The target is a plasmid stabilization protein from Hyphomicrobiales: MRVELAAKAESDLRDIALFIAADNPARAMSFYEELETACLELARFPERFQVIHSSDGAEIRRRVYGKYVILYRFFKIRIVVLRVVRGSINLDALFDGSDSEI

The starting binder is a nanobody: QVQLQESGGGLVQAGGSLRLSCTYSGQTFIINLMGWFRQAPGKERETVATIRLGGGRTQYADAVKGRFTISRDNAKDTVYLEMNSLKPEDTAVYYCASISTGGGFKFSVNWGQGTQVTVSS

Modelled complex:
């Protein structure tokens, strides 16, 4: 089982880390490691977390981590982390277009 | 690994000026952010100023706004902190740090060894 980051998820993680690092680099590093662990743990029980969107048999699931949510898709033997965003973001707005573009 | 070399610290009178330099080398990741941080005796390390290397955006702690300026020289792989109107409260060890990212989950923070700044009243 392999966990991959979509390009937008990589950018999300970078932006989160750089935002925190401008104030506290040690906390940015520790939080980045926490997020990495939370993403990699999805491989153990990939269907454990809530489905928040389903289209054409593709399910998008959400893991809450602190003030952030990890949006991912599980398909076959792969997990693709799609986004890592603030929990206050309007998730419905993310799904106005194609699922492949969130 | 990124290697950082600070210089320019020293003893200065209140109201004086000092310029710190941080030269970076040995990078295998893209450096996204550089910054200056300080730690006074008995206090926790705190941010002084940061600069994004991919656009030059700067941020400053409230205590140093208007007095300190962070800048970079890409030709010399160096980040500067120009410190003006120095106060005894600015006395601390000043550290340079770099924040680098790579593909996937690669993220690193690298610290310099620190340079002492002492502001006498």
């Amino acid at each position: 089982m392999r966990v991959e980051l979509a390009a937008k998820a990589e950018s999300d993680l970078r932006d989160i880390a750089l935002f925190i690092a401008a104030d506290n680099p040690a906390r940015a590093m520790s939080f980045y490691e926490e997020l990495e662990t939370a993403c990699l743990e999805l491989a153990r029980f990939p269907e454990r977390f809530q489905v928040i969107h389903s289209s054409d048999g593709a399910e998008i699931r959400r893991r809450v981590y602190g003030k952030y949510v990890i949006l991912y898709r599980f398909f076959k033997i792969r997990i693709v982390v799609l986004r890592v965003v603030r929990g206050s973001i309007n998730l419905d707005a993310l799904f106005d277009g194609s699922d492949s573009e969130i | 690994q990124v290697q950082l070399q600070e210089s320019g610290g020293g003893l200065v009178q209140a109201g004086g000026s000092l310029r710190l330099s941080c030269t970076y080398s040995g990078q295998t990741f893209i450096i996204n952010l550089m910054g200056w941080f300080r730690q006074a005796p008995g206090k926790e390390r705190e941010t002084v100023a940061t600069i994004r290397l991919g656009g030059g955006r700067t941020q400053y702690a409230d205590a140093v706004k208007g007095r300190f300026t962070i800048s970079r020289d890409n030709a010399k792989d160096t980040v500067y902190l120009e410190m003006n109107s120095l106060k005894p409260e600015d006395t601390a060890v000043y550290y340079c740090a770099s924040i680098s990212t790579g593909g996937g989950f690669k993220f690193s923070v690298n610290w310099g060894q620190g340079t002492q700044v002492t502001v006498s009243s």

The site is largely helical, spanning target Glu10 to Leu40, with Val3 and Leu5 on a strand. The nanobody meets it through all three CDR loops and part of its framework. All structures and binding outcomes here are predicted, and none is measured. Numbering is sequential along each chain, not an antibody scheme. Every change is in the nanobody, and each variant is compared with the baseline, the best design so far.

## Variant 1

Changing asparagine 32 to phenylalanine, lysine 106 to phenylalanine, phenylalanine 107 to isoleucine and valine 109 to tyrosine is expected to reduce affinity. In the starting design, CDR3's Phe107 lies against target Ala17, Ala28, Met29 and Tyr32, and Val109 against target Pro25 and Met29. Reshaping both may spoil the fit, but the variant cannot be placed reliably.

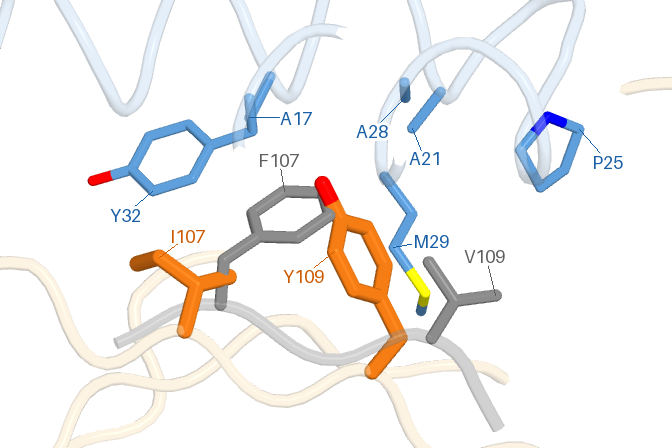
Valine 109 to tyrosine and phenylalanine 107 to isoleucine near target Pro25, Met29 and Tyr32, with old side chains gray, new ones orange and target residues blue. Each close-up shows one of several predicted models, with close polar atoms joined by dashes; the text follows the consensus of the predictions, so the two can differ.

## Variant 2

Alone, phenylalanine 107 to isoleucine is computed to be unfavorable. No dependable binding mode emerges. In this background, the smaller side chain may cover the target's hydrophobic patch less well than the ring.

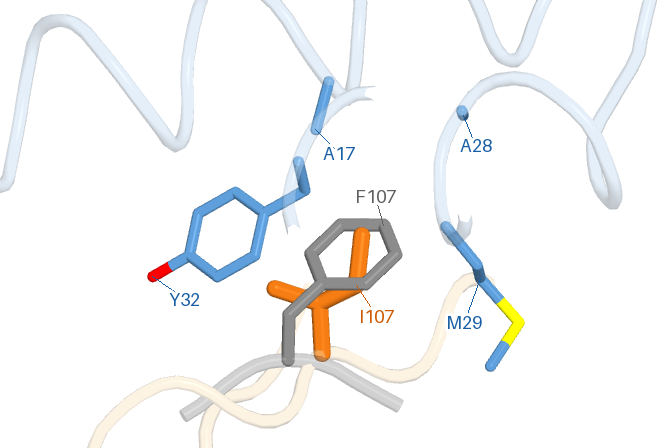
Phenylalanine 107 to isoleucine, with target Ala17, Ala28, Met29 and Tyr32.

## Variant 3

Together, asparagine 32 to aspartate, leucine 53 to phenylalanine, glycine 104 to tyrosine and phenylalanine 107 to isoleucine are expected to enhance affinity greatly. This becomes the baseline.

Ile107 keeps target Ala28, Met29 and Tyr32 but loses Ala17. Tyr104 trades a backbone hydrogen bond to target Glu10 for contact with Leu5. Asp32 stays against target Leu18, and position 53 makes no lasting contact before or after. The binder's Arg52 gains a salt bridge to target Asp15, while its Phe105 leaves Leu40. Since Ile107 alone is unfavorable, its accompanying changes evidently matter, though none is isolated here.

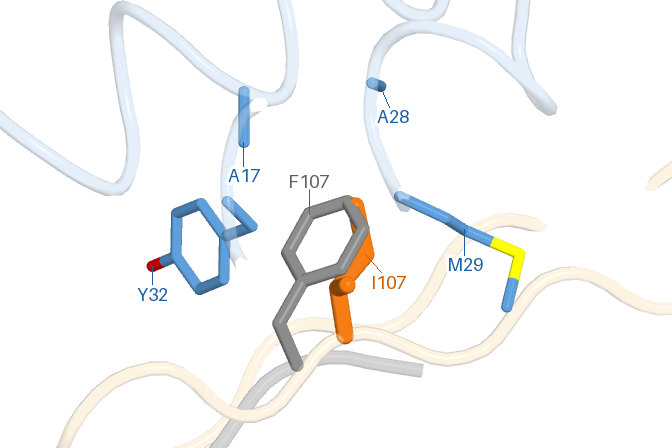
Phenylalanine 107 to isoleucine beside target Ala17, Ala28, Met29 and Tyr32.

## Variant 4

Leucine 33 to asparagine, glycine 102 to aspartate, tyrosine 104 to phenylalanine and valine 109 to serine are predicted to destabilize the complex severely. Baseline Leu33, in CDR1, covers target Ala21 and Ala22, and Val109 covers Pro25 and Met29. Polar replacements plausibly suit neither nonpolar surface, although the new pose is uncertain.

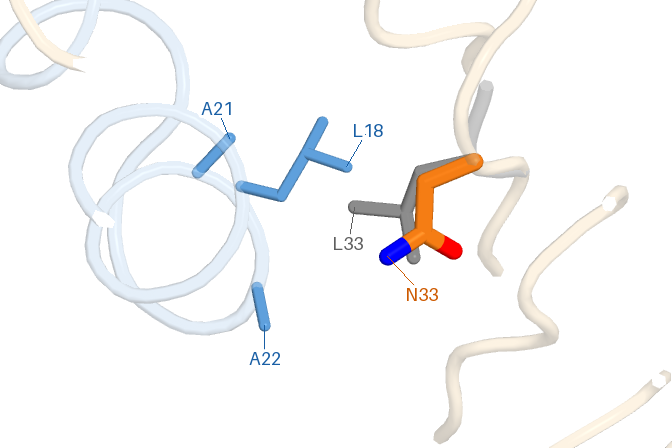
Leucine 33 to asparagine, overlaid on the baseline pose, with target Leu18, Ala21 and Ala22.

## Variant 5

This variant changes glycine 102 to tyrosine, phenylalanine 105 to methionine, isoleucine 107 to tryptophan and valine 109 to methionine. It is computed to be highly unfavorable. Baseline Phe105 sits among target Leu5, Leu13, Tyr32, Leu35, Glu36 and Cys39. Flexible methionine may fill that pocket poorly, and the larger neighbors may crowd CDR3, but no reliable model shows this.

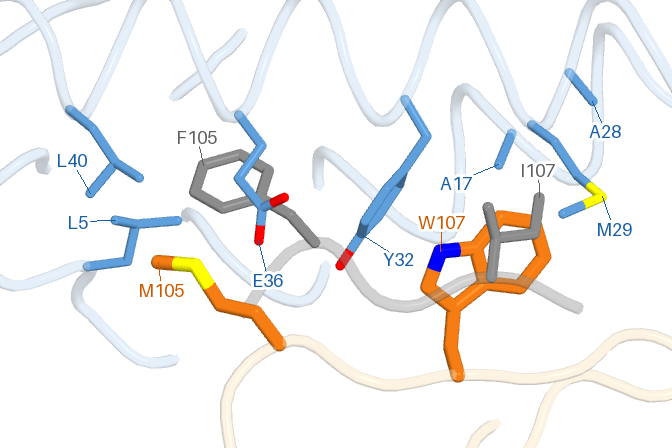
Phenylalanine 105 to methionine and isoleucine 107 to tryptophan, near target Leu5, Met29, Tyr32 and Glu36.

## Variant 6

With arginine 52 to lysine, threonine 101 to valine, phenylalanine 105 to aspartate and valine 109 to isoleucine, affinity is expected to fall sharply. The binding mode is unresolved. Asp105 would put a negative charge in a mostly hydrophobic pocket beside target Glu36, and Lys52 may not reproduce arginine's contacts with target Asp15 and Leu18.

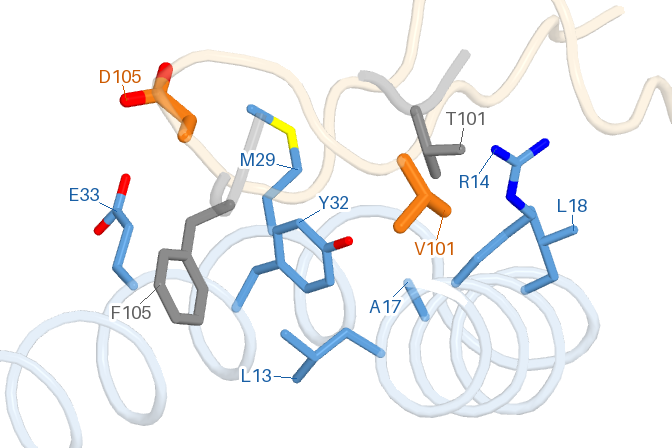
Phenylalanine 105 to aspartate and threonine 101 to valine, overlaid on the baseline pose, with target Leu13, Arg14 and Tyr32.

## Variant 7

Strong destabilization is predicted for aspartate 32 to phenylalanine, arginine 52 to lysine, isoleucine 107 to leucine and valine 109 to phenylalanine. The first two positions border target Leu18, and the others share target Met29. Added bulk or altered branching could disturb either area; without a credible pose, the cause stays open.

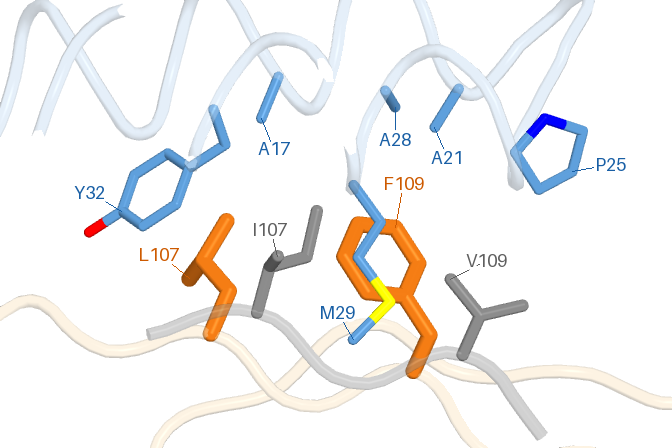
Isoleucine 107 to leucine and valine 109 to phenylalanine, near target Pro25, Ala28, Met29 and Tyr32.

## Variant 8

Reverting tyrosine 104 to glycine is expected to enhance affinity, and this becomes the baseline. Contact with target Leu5 gives way to the original backbone hydrogen bond to Glu10, which may be worth more here than the ring's packing. The gain in variant 3 therefore does not require Tyr104.

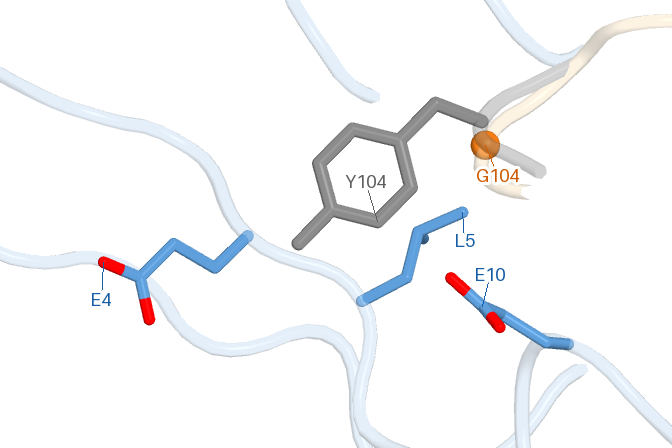
Tyrosine 104 to glycine, with target Glu4, Leu5 and Glu10.

## Variant 9

Arginine 52 to tryptophan, threonine 101 to glutamate, phenylalanine 105 to tyrosine and valine 109 to arginine are computed to be very unfavorable. Glu101 might pair with target Arg14, which threonine touches, but no convincing complex forms in the model. Placing a hydroxyl in the Phe105 pocket and a charge against target Pro25 and Met29 may be costly.

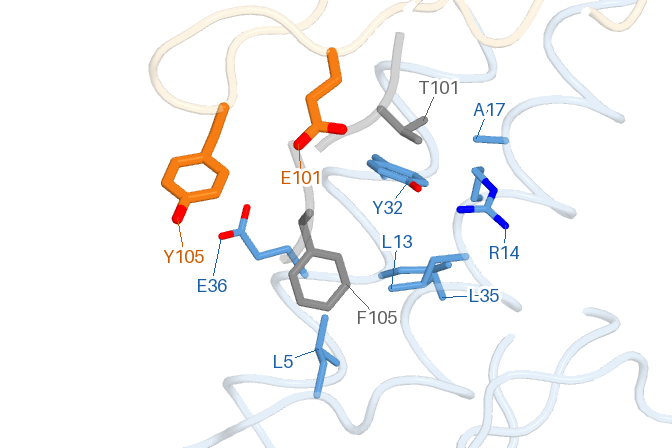
Phenylalanine 105 to tyrosine and threonine 101 to glutamate, overlaid on the baseline pose, with target Leu13, Arg14 and Leu35.

## Variant 10

Changing leucine 33 and isoleucine 99 to phenylalanine, threonine 101 to serine and isoleucine 107 to leucine is expected to reduce affinity substantially. Leu33 and Ile99 both meet target Ala21, where two rings might be too bulky, and serine offers target Arg14 less surface than threonine. The pose is too uncertain to check either idea.

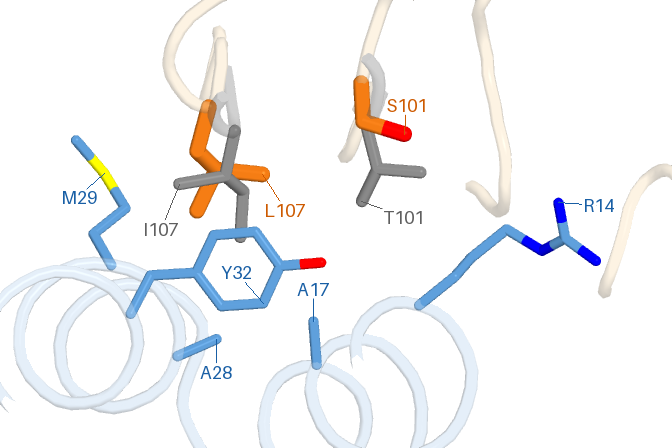
Isoleucine 107 to leucine and threonine 101 to serine, overlaid on the baseline pose, with target Arg14, Met29 and Tyr32.

## Variant 11

Threonine 50 to serine, arginine 52 to tyrosine, threonine 101 to isoleucine and glycine 104 to tyrosine are predicted to stabilize the complex. All four enter the baseline.

In CDR2, Ser50 and Tyr52 preserve contact with target Ala22 and Leu18, respectively. Ile101 reaches beyond target Arg14 to Ala17 and Leu18, a nonpolar surface suited to its hydrocarbon side chain. Tyr104 now keeps the backbone hydrogen bond to target Glu10 while touching Leu5 and hydrogen-bonding to the Val3 backbone. That combination may explain why tyrosine is acceptable here despite variant 8, although the credit cannot be divided. The binder's Ile99 also gains target Pro25, and its Thr47 exchanges a hydrogen bond to the Ala22 backbone for one to Asp23.

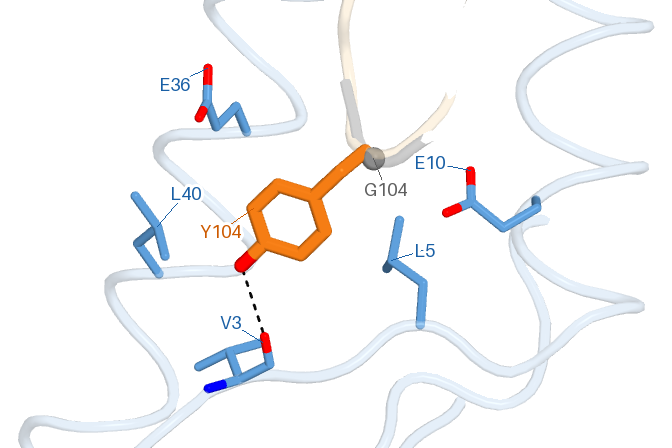
Glycine 104 to tyrosine, with target Val3, Leu5 and Glu10.

## Variant 12

A large loss of affinity is expected from tyrosine 52 to tryptophan, isoleucine 99 to leucine, glycine 103 to leucine and valine 109 to tyrosine. Ile99 and Val109 share target Pro25, while Gly103 only grazes target Glu10. Crowding or lost loop flexibility could contribute, but the variant's placement is unreliable.

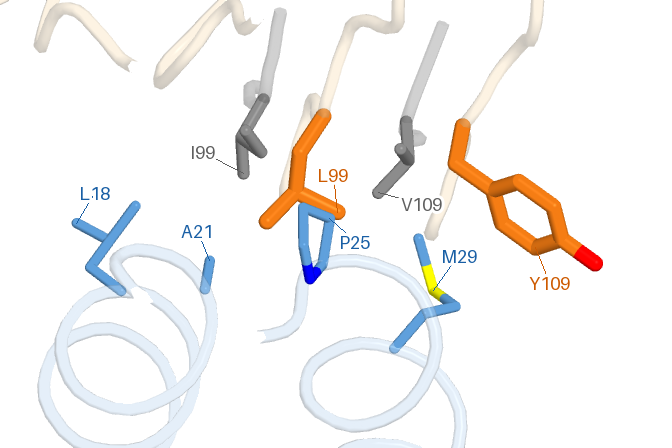
Isoleucine 99 to leucine and valine 109 to tyrosine, near target Ala21, Pro25 and Met29.

## Variant 13

By itself, leucine 33 to lysine is computed to be strongly unfavorable. The model no longer settles on a binding mode. Target Ala21 and Ala22 offer leucine methyl groups to rest against, and probably cannot compensate for burying a charge.

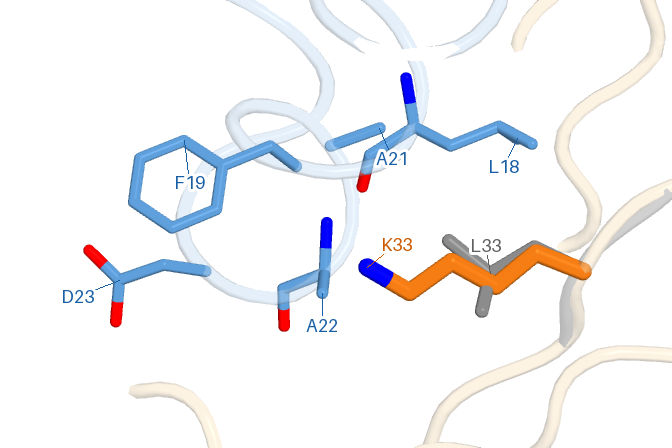
Leucine 33 to lysine, overlaid on the baseline pose, with target Ala21 and Ala22.

## Variant 14

Serine 50 to asparagine, glutamine 59 to leucine, isoleucine 99 to histidine and tyrosine 104 to tryptophan are predicted to destabilize the complex markedly.

Here the pose is interpretable. Asn50 adds a hydrogen bond to the backbone of target Ala22, Leu59 still only brushes that residue, and His99 retains target Ala21 and Pro25. Trp104 keeps target Leu5 and reaches Glu36, Cys39 and Leu40, but loses the hydrogen bonds to Val3 and Glu10. Phe105 leaves target Leu5, Leu13 and Leu35, gaining Glu33, Leu40 and a backbone hydrogen bond to Glu36. Tryptophan seems to displace it from its pocket, a loss the new contacts may not repay.

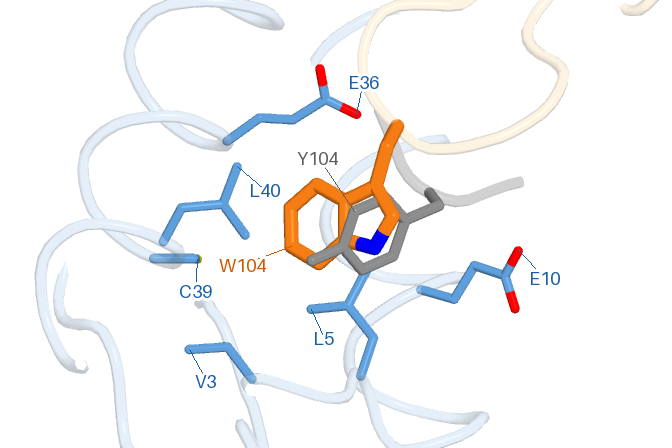
Tyrosine 104 to tryptophan, with target Val3, Leu5, Glu10, Glu36, Cys39 and Leu40.

## Variant 15

Changing isoleucine 101 to asparagine, glycine 103 to proline, isoleucine 107 to serine and valine 109 to threonine is expected to reduce affinity steeply. No clear pose remains. Polar groups replace hydrocarbon facing target Leu18, Met29 and Pro25, probably weakening packing, and proline may constrain the loop.

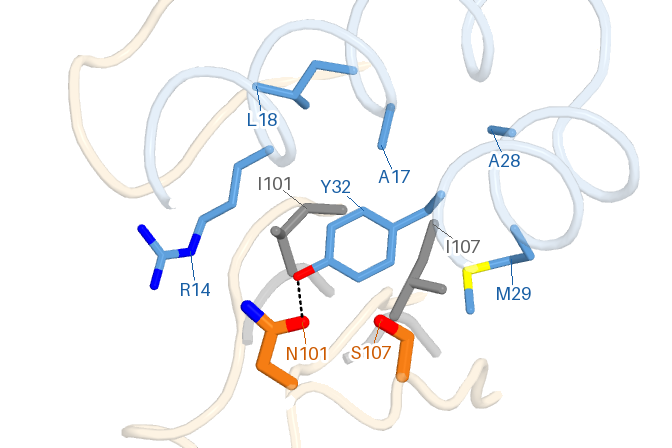
Isoleucine 107 to serine and isoleucine 101 to asparagine, near target Ala17, Leu18, Met29 and Tyr32.

## Variant 16

Tyrosine 52 to lysine, alone, is computed to be highly unfavorable. The variant has no trustworthy placement. Since arginine is tolerated in earlier backgrounds, charge alone is an unlikely explanation. Tyrosine and arginine both offer target Leu18 a flat group that lysine lacks.

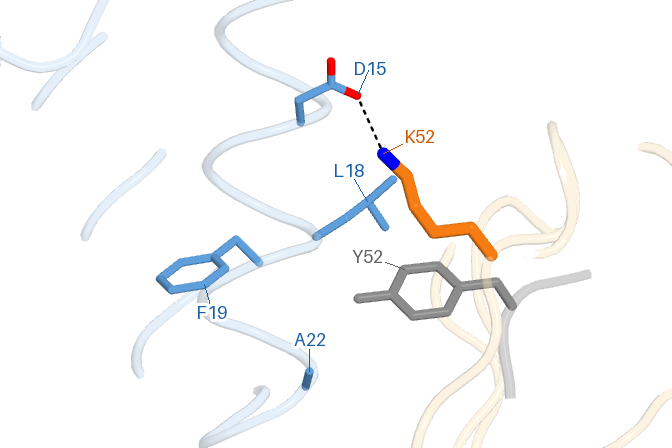
Tyrosine 52 to lysine, with target Asp15, Leu18, Phe19 and Ala22.

## Variant 17

Leucine 33 to phenylalanine, isoleucine 99 to methionine, tyrosine 104 to arginine and phenylalanine 105 to arginine are predicted to destabilize the complex greatly. Target Glu10 and Glu36 are nearby, yet no secure pose results. Arginines are probably poor substitutes for the rings lying against target Leu5, Leu13 and Leu35.

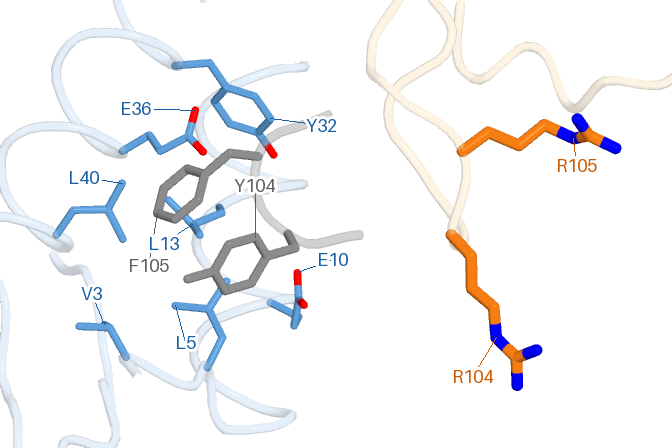
Phenylalanine 105 and tyrosine 104 to arginine, overlaid on the baseline pose, with target Leu5, Glu10, Leu13 and Glu36.

## What the predictions favor

The best design is variant 11, with a confidently modelled interface and far better predicted binding than the start: QVQLQESGGGLVQAGGSLRLSCTYSGQTFIIDLMGWFRQAPGKERETVASIYFGGGRTQYADAVKGRFTISRDNAKDTVYLEMNSLKPEDTAVYYCASISIGGYFKISVNWGQGTQVTVSS

It differs from the start by Asp32, Ser50, Tyr52, Phe53, Ile101, Tyr104 and Ile107.

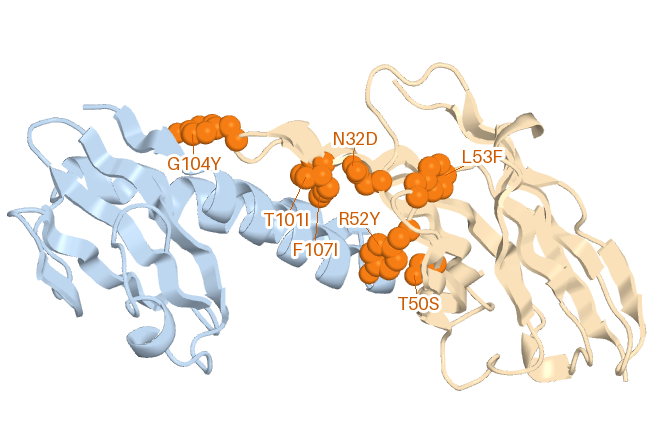
The final complex, with the target pale blue, the binder pale orange and the changed side chains as orange spheres.

The predictions favor a mostly hydrophobic interface. In CDR3, Phe105 fills the pocket of target Leu5, Leu13, Leu35, Glu36 and Cys39. Branched aliphatic residues at 99, 101, 107 and 109 cover the surface from target Arg14 to Tyr32, though Ile107 depends on its background. Leu33 suits target Ala21 and Ala22, Tyr52 suits Leu18, and framework Phe37 and Trp111 meet target Pro25.

Polar contacts complete the fit: binder Asp32 forms a salt bridge with target Arg14, and Thr47 hydrogen-bonds to target Asp23. Position 104 appears best served by glycine or tyrosine with the backbone hydrogen bond to target Glu10 intact.

The clearest change to avoid is lysine at 33 or 52. Replacing Phe105 or Val109, or making the aliphatic positions polar or bulkier, also accompanies predicted losses, though that evidence comes from combined changes.